# Designing a nanobody against a Shewanella Rap1a domain protein

The target is a Rap1a immunity protein domain-containing protein from Shewanella.

Target sequence: MKSVYRSFALLALPLLLICNNAKAEVDMGTYLNLCRASQDVCKLMFFSTVDGIKWGVLTNENYRGETDIKTQQHFFCWDELSKKSQSALFDEFFNSLNVNDFSSGTGAQLPLAYAVTASLKAKYPSCKK

Starting nanobody, numbered sequentially along the chain: QVQLVQSGGGLVQAGGSLRLSCAASVRLDGFYLVGWYRQAPGKQRELVADIAVYRPNNYADSGKGRFTISRDNAKNTVYLQMNRLKPEDTAVYYCHAKRLFVKDSSAWGQGTQVTVSS

Predicted structure:
Amino acid sequence: MKSVYRSFALLALPLLLICNNAKAEVDMGTYLNLCRASQDVCKLMFFSTVDGIKWGVLTNENYRGETDIKTQQHFFCWDELSKKSQSALFDEFFNSLNVNDFSSGTGAQLPLAYAVTASLKAKYPSCKK
Amino acid sequence: QVQLVQSGGGLVQAGGSLRLSCAASVRLDGFYLVGWYRQAPGKQRELVADIAVYRPNNYADSGKGRFTISRDNAKNTVYLQMNRLKPEDTAVYYCHAKRLFVKDSSAWGQGTQVTVSS
């Protein structure tokens, strides 16, 4: 009886702290700390971020009237990007990452989605001509 | 290699205005941080103003209310408008730009002398 109440109370405190730090976006400083704490969380957040970016870009191309994926190349080269697994993109991101750019200051405050977009843009720039 | 070519500056009387320009050799819209620094003789280089993604423009207290940073991505150029100049604004001004995930991620302009006479 007593251990069950104390276990529930301990679980609630970490959740409240996470909610109290909820910005509009997860920044790179916070993300890299989460990566040091759990590789599973690190990968899950990266994969979800990549999916959001891909669908946001594709949806924008569709609103522009580009409904064929082969013509939706204005921001990313989908011919090259679509060949990559999420795991491969994760490895590319961290292999190209200079951790010192994100340890403090303006770099640490950059949204995760901005950094991931910049990485994908550097590797898979537009191939639409 | 990224080149930042500065223009503007020179000698101006106190109370006057100058506009500094910094033209980039590559697309400026890929940079997450662009800014202006200055260095007076015998002093450390200090931030004057910067533009970073996803936050308001930042101004050092010494120029707040008098200086305005802006960027024109179509011209690949960053500007510093300096109004109501004071003799203590006399320095060499440098533009700076940072980007991610590429070689040459950081660059400095060549410097521009600003001299404010009383």

Every structure and binding effect described here comes from computation, not measurement.

## Trial 1: R55G+L100I+F101V

What happens when two CDR3 side chains become β-branched and a CDR2 arginine becomes glycine? The binder's R55 grazes target T106. L100 rests on target F102, Y114, A115 and A118, while F101 lies against F93, S96, L97, A115, A118 and S119.

Result: The modelled interaction gets weaker, and the starting nanobody remains the working design. The variant cannot be placed reliably on the target. Valine may be too short for the hydrophobic patch under F101, but the three effects cannot be separated.

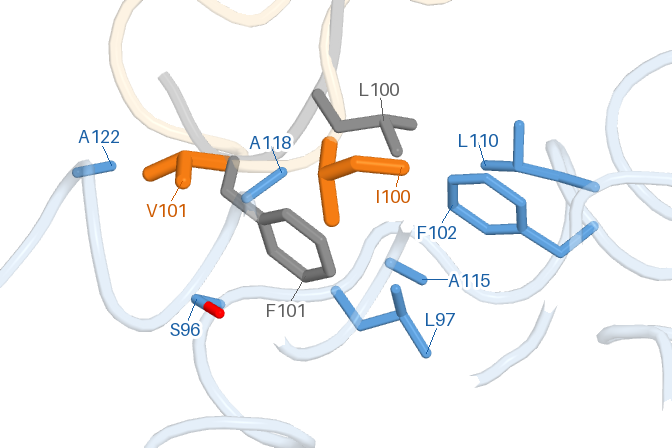
L100I and F101V near target L97, F102, A115 and A118, with old side chains in gray, new ones in orange and target residues in blue. Each close-up shows one of several predicted models, with close polar atoms joined by dashes; the description keeps to bonds found in a majority of the models.

## Trial 2: G30F

How does an aromatic ring fare at position 30 in CDR1? The binder's G30 makes only marginal contact with target Y114.

Result: This variant is a much poorer predicted binder and is dropped. No dependable binding pose emerges. In this design, the loop may need glycine's flexibility or lack room for a ring.

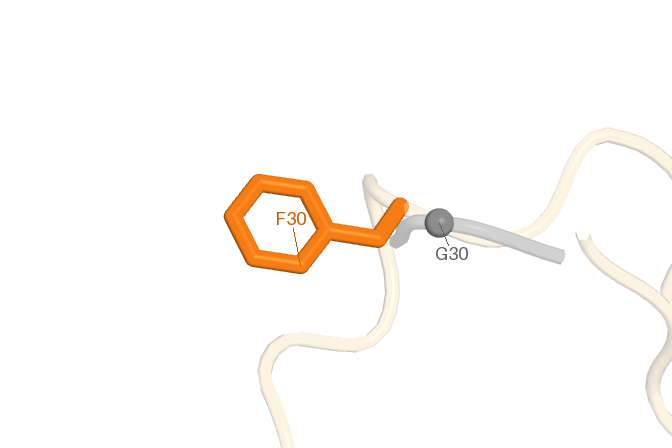
G30F, with no target residue close enough to be drawn.

## Trial 3: Y32L

What is the effect of an aliphatic side chain at CDR1 position 32? The binder's Y32 lies against target T106, L110 and Y114.

Result: The substitution is predicted to weaken binding, so Y32 stays. The variant's placement is uncertain. Leucine is hydrophobic, but it probably cannot cover these residues as tyrosine's flat ring does.

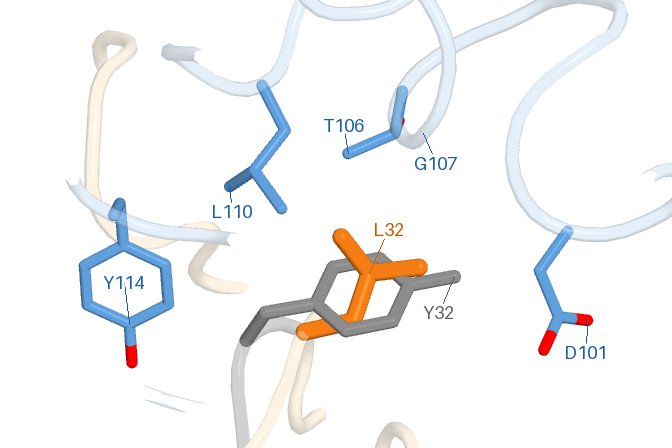
Y32L beside target T106, L110 and Y114.

## Trial 4: Y32F+L100G+F101R

What follows from removing a CDR1 hydroxyl while putting glycine and arginine in CDR3? The binder's Y32 meets target T106, L110 and Y114, and L100 and F101 cover the patch around L97, F102, A115 and A118.

Result: The combination is computed to be strongly unfavorable and is discarded. It yields no trustworthy pose. Deleting one hydrophobic side chain and bringing a charge to a largely nonpolar patch could explain this, and the milder Y32F cannot be judged separately.

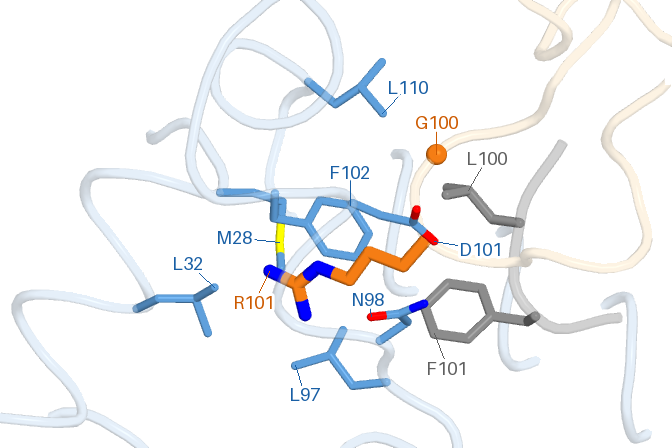
F101R and L100G, with the variant laid onto the earlier design's pose, near target L97, N98, D101 and F102.

## Trial 5: Y32L+V53M+L100R

How does the interface respond to a substitution in each CDR? The binder's Y32, V53 and L100 all touch target Y114. Y32 also reaches T106 and L110, and L100 reaches F102, A115 and A118.

Result: The modelled interaction gets much weaker, leaving the working design unchanged. The new contacts cannot be read with confidence. Y32L is already unfavorable alone, and a charged arginine among nonpolar neighbours may add to the cost.

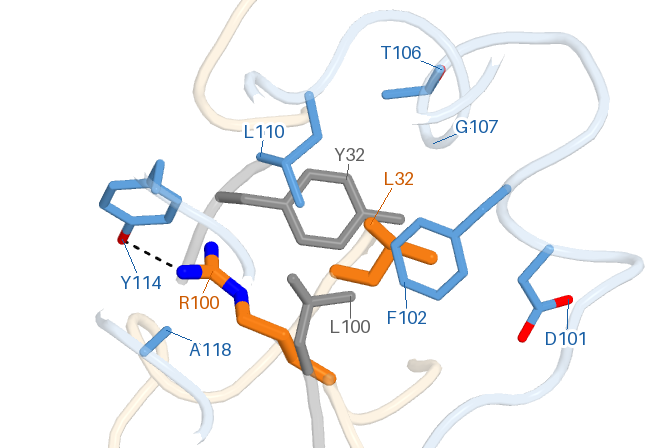
L100R and Y32L near target F102, L110, Y114 and A118.

## Trial 6: V53S+Y54D+F101G

What do smaller, less hydrophobic residues do in CDR2 and CDR3? The binder's V53 touches target Y114, Y54 sits against P111, and F101 covers the patch that includes F93, L97 and A115.

Result: These substitutions are predicted to weaken binding sharply, and none is kept. The nanobody has no convincing position on the target. Each change removes nonpolar contact surface, a plausible shared cause.

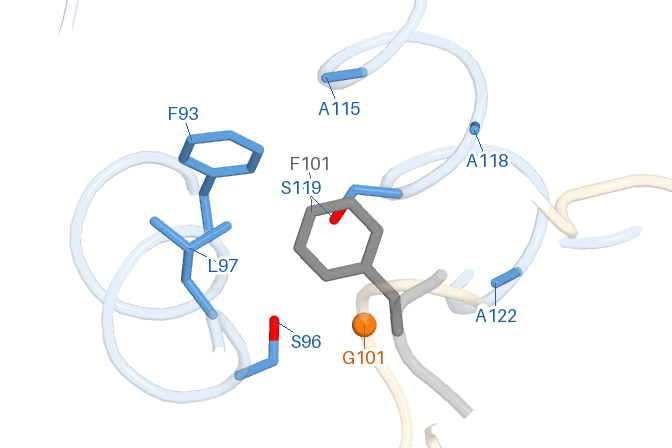
F101G near target F93, S96, L97, A115, A118 and S119.

## Trial 7: V53S

What does serine at position 53 do by itself? The binder's V53, in CDR2, leans on target Y114.

Result: The variant is a far poorer predicted binder, so valine stays. Its pose is again unreliable. Valine's methyl groups likely suit the tyrosine better than a small polar side chain does, and this substitution alone could account for much of trial 6.

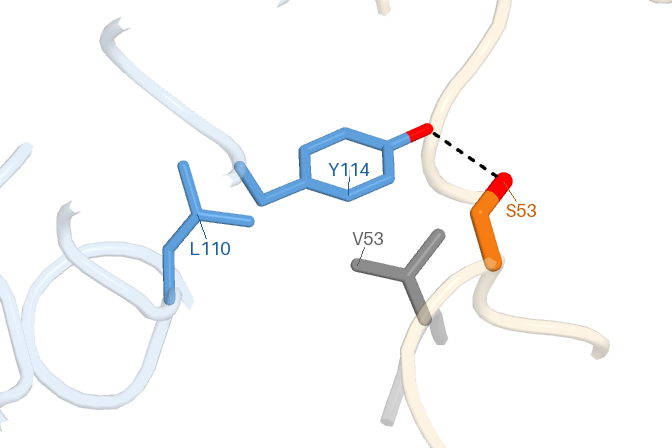
V53S beside target L110 and Y114.

## Trial 8: Y54L+P56I+D104N

What happens with two aliphatic residues in CDR2 and one less charge in CDR3? The binder's Y54 touches target P111, while P56 and D104 make no consistent contact.

Result: The modelled interaction gets stronger, and this variant becomes the working design.

The pose shifts. I56 now lies against target Q109, L110 and P111, whereas L54 and N104 have no steady partners. In CDR1, Y32 leaves target T106, L110 and Y114, but F31 gains contact with F75 and Y114, and the G30 backbone forms a hydrogen bond to Y114. Isoleucine's hydrophobic fit and the reseated CDR1 may both help, though the gain belongs to the three substitutions together.

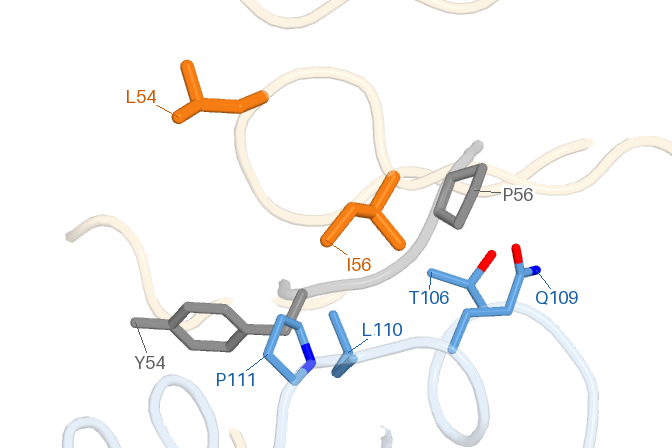
Y54L and P56I, with the old binder laid onto the new pose, near target T106, Q109, L110 and P111.

## Trial 9: F31L+D50Y+N58R

How does a smaller CDR1 residue combine with two larger ones in CDR2? The binder's F31 contacts target F75, Y114, T117, A118 and K121. D50 hydrogen-bonds to target T106, while N58 sits against G105 and T106 and makes a backbone hydrogen bond to T106.

Result: The set is computed to be unfavorable and is not carried forward.

L31 keeps most of the ring's partners and has a backbone hydrogen bond to Y114, but misses F75. Y50 bonds to the T106 backbone and touches T106 and L110. R58 trades its predecessor's contacts for a salt bridge with target E25 and a hydrogen bond to Q109. Elsewhere, binder L100 gains Y114, I56 loses Q109 and L110, and K98 no longer rests against D101. The new polar bonds apparently fail to repay the lost packing.

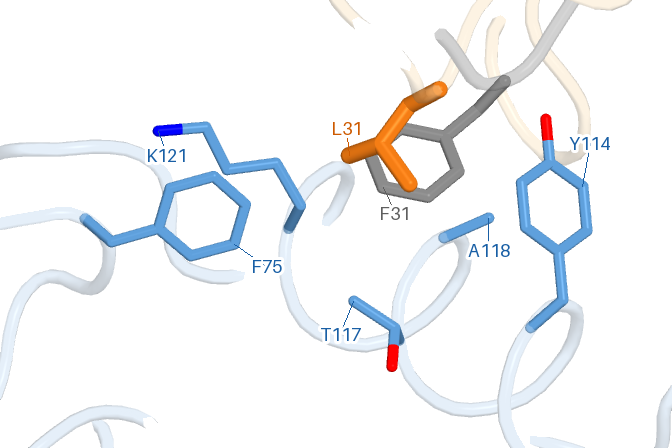
F31L near target F75, Y114, T117, A118 and K121.

## Trial 10: V34L

What does a slightly larger side chain do at CDR1 position 34? The binder's V34 has no regular contact with the target.

Result: V34L is predicted to strengthen binding and joins the working design. L34 has no steady target partner either, so the contacts do not explain the gain. It may support CDR1 from within the nanobody.

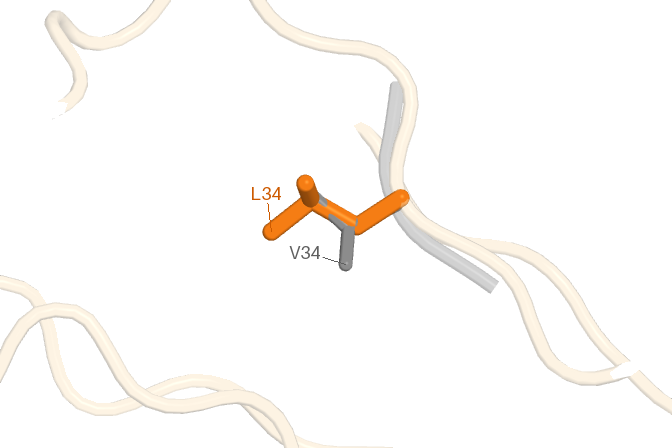
V34L, with no target residue near enough to be shown.

## Trial 11: A52S

What is the effect of adding a hydroxyl at CDR2 position 52? The binder's A52 just brushes target T106, L110 and Y114.

Result: The modelled interaction becomes far weaker, and alanine is retained. The variant cannot be positioned with confidence. A hydroxyl in this mostly nonpolar spot might give up water without finding a hydrogen-bond partner.

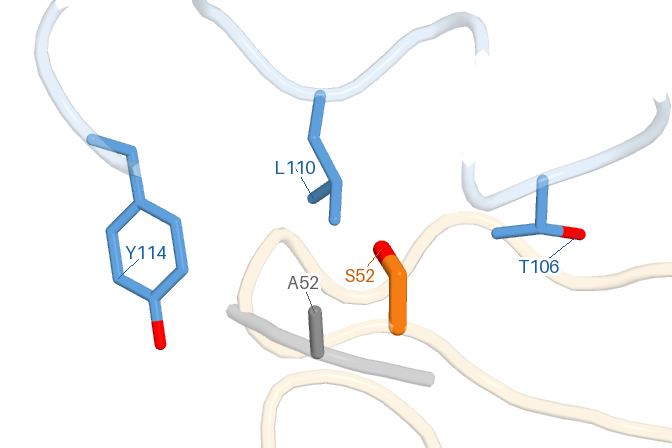
A52S near target T106, L110 and Y114.

## Trial 12: N57T

How does one polar residue compare with another at CDR2 position 57? The binder's N57 makes a backbone hydrogen bond to target Q109.

Result: Threonine is computed to be highly unfavorable, so N57 remains. No reliable pose is found. Asparagine tolerates backbone angles that β-branched threonine resists, so the substitution may distort the loop that presents I56 and N58.

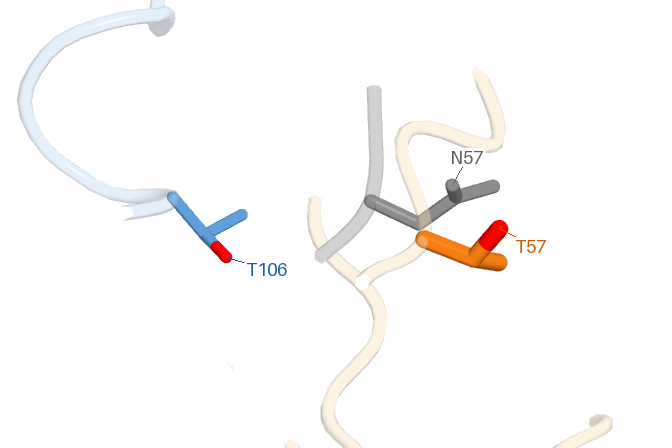
N57T near target T106.

## Trial 13: S106E

What does a negative charge do at CDR3 position 106? The binder's S106 makes no lasting contact with the target.

Result: The variant is a much poorer predicted binder and is set aside.

E106 also finds no steady partner, yet the pose shifts. Binder F31 loses target F75 and Y114, and G30 loses its hydrogen bond. Y32 returns to L110 and Y114, and L100 to Y114, resembling the starting arrangement. The effect seems indirect, perhaps through the shape of CDR3.

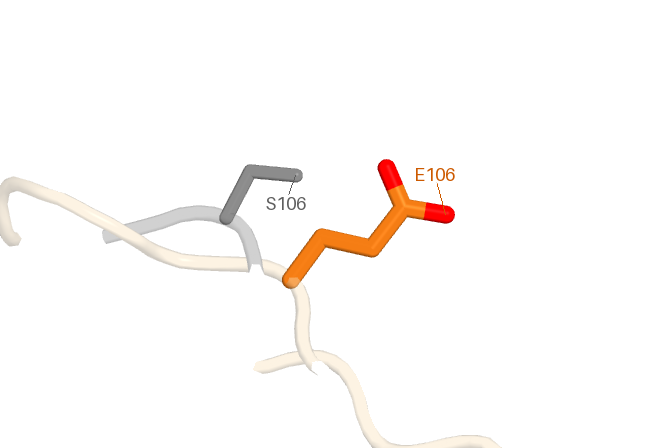
S106E on the binder, with no target residue close enough to appear.

## Trial 14: A52G+N58S+K98L

What follows from shortening two CDR2 residues and making a CDR3 lysine nonpolar? The binder's A52 lightly touches target T106, L110 and Y114. N58 meets G105 and T106, with a backbone hydrogen bond to T106, and K98 forms a salt bridge with target D101.

Result: Together they are predicted to weaken binding greatly, and the working design stands.

G52 only grazes T106, and S58 only grazes G105 and T106. L98 still touches D101 but cannot pair with its charge. Binder D50 and I56 gain contacts with T106, while N57 loses its bond to Q109 and L100 leaves D101. A looser CDR2 and the missing salt bridge are both plausible causes.

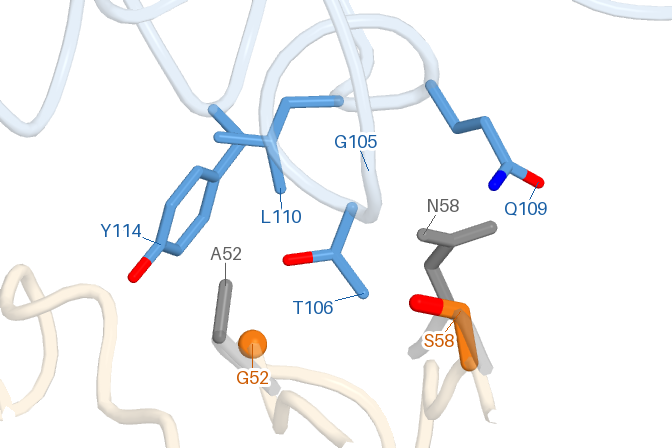
N58S and A52G near target G105, T106, Q109, L110 and Y114.

## Trial 15: F31I+N58L+F101N

What happens when two phenylalanines and an asparagine are exchanged together? The binder's F31 spans target F75, Y114, T117, A118 and K121, and N58 sits on G105 and T106. F101 covers F93, S96, L97, F102, A115, A118 and S119.

Result: The modelled interaction gets far weaker, and all three original residues stay.

In a shifted pose, I31 touches Y114, A115 and A118, and L58 skims G105, T106 and Q109. N101 hydrogen-bonds to the backbones of target S96 and N98, makes a backbone bond to D101, and touches L97 and F102, but leaves F93, A115, A118 and S119. Binder G30 and D50 lose backbone hydrogen bonds, and K98 loses its packing against D101. The added polar bonds probably cannot replace broad aromatic contact.

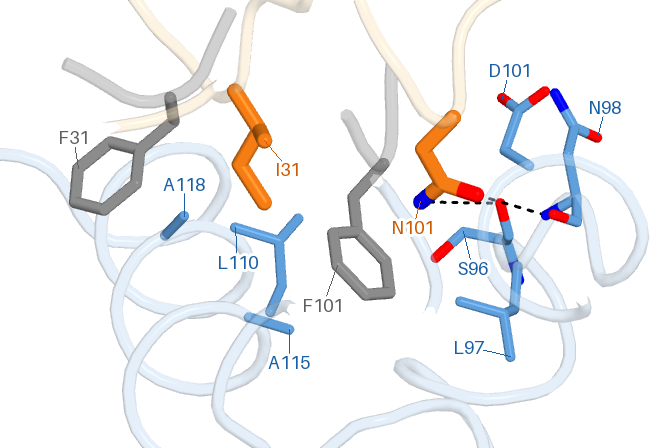
F101N and F31I near target S96, L97, N98, D101, A115 and A118.

## Trial 16: G30F

How does phenylalanine at position 30 fare in the current working design? The binder's G30 now makes a backbone hydrogen bond to target Y114.

Result: The variant is a better predicted binder and becomes the working design.

F30 keeps that bond and adds no steady side-chain contact, so the contacts leave the gain unexplained. The same substitution is strongly unfavorable in trial 2. The shifted pose or V34L may since have given the ring a place to settle.

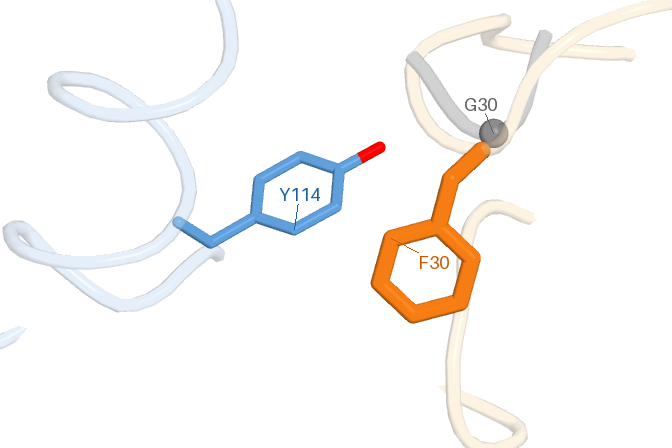
G30F beside target Y114.

## Trial 17: F30L

What does leucine do at this CDR1 position? The binder's F30 meets the target through its backbone hydrogen bond to Y114.

Result: F30L is predicted to weaken binding severely, so F30 is kept. The pose can no longer be trusted. Since glycine also does better than leucine here, hydrophobic bulk alone is an unlikely explanation, and the side chain's particular shape may matter to the loop.

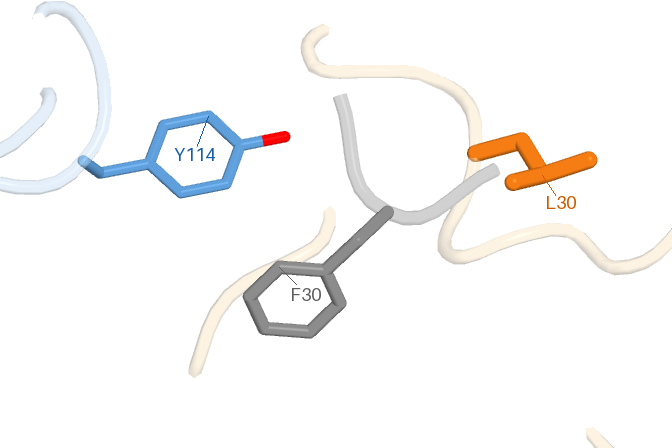
F30L beside target Y114.

## What this target wants from a binder

The best design is the one from trial 16, carrying G30F+V34L+Y54L+P56I+D104N. It is a far better predicted binder than the start, and its modelled interface is moderately confident.

Final sequence: QVQLVQSGGGLVQAGGSLRLSCAASVRLDFFYLLGWYRQAPGKQRELVADIAVLRINNYADSGKGRFTISRDNAKNTVYLQMNRLKPEDTAVYYCHAKRLFVKNSSAWGQGTQVTVSS

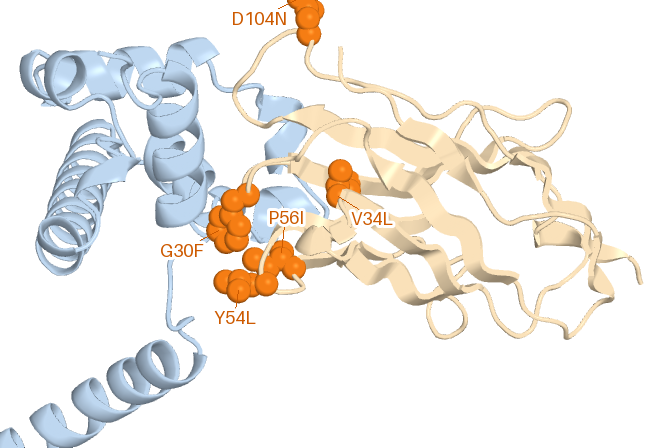
The final complex, with the target in pale blue, the binder in pale orange and side chains that differ from the start as orange spheres.

The predictions favor broad hydrophobic coverage of the target's helical surface. Binder F101 covers the patch around target F93, L97, F102 and A115, with L100 beside F102, while F31 reaches from F75 to Y114 and K121. Every variant replacing these residues fares worse, although none is changed alone. Aliphatic residues suit CDR2, with V53 against target Y114, I56 along Q109 to P111, and a small nonpolar alanine at 52.

The favored design also keeps specific polar links: binder D50 and N58 with target T106, N57 with Q109, K98 with D101, R99 with the A118 backbone, and the F30 backbone with Y114. L34 and the F30 ring appear to help indirectly, and the ring's benefit depends on the rest of the design.

The predictions disfavor serine at binder positions 52 or 53, threonine at 57, glutamate at 106 and leucine at 30. They also weigh against combinations that trade hydrophobic contact for charges or extra hydrogen bonds.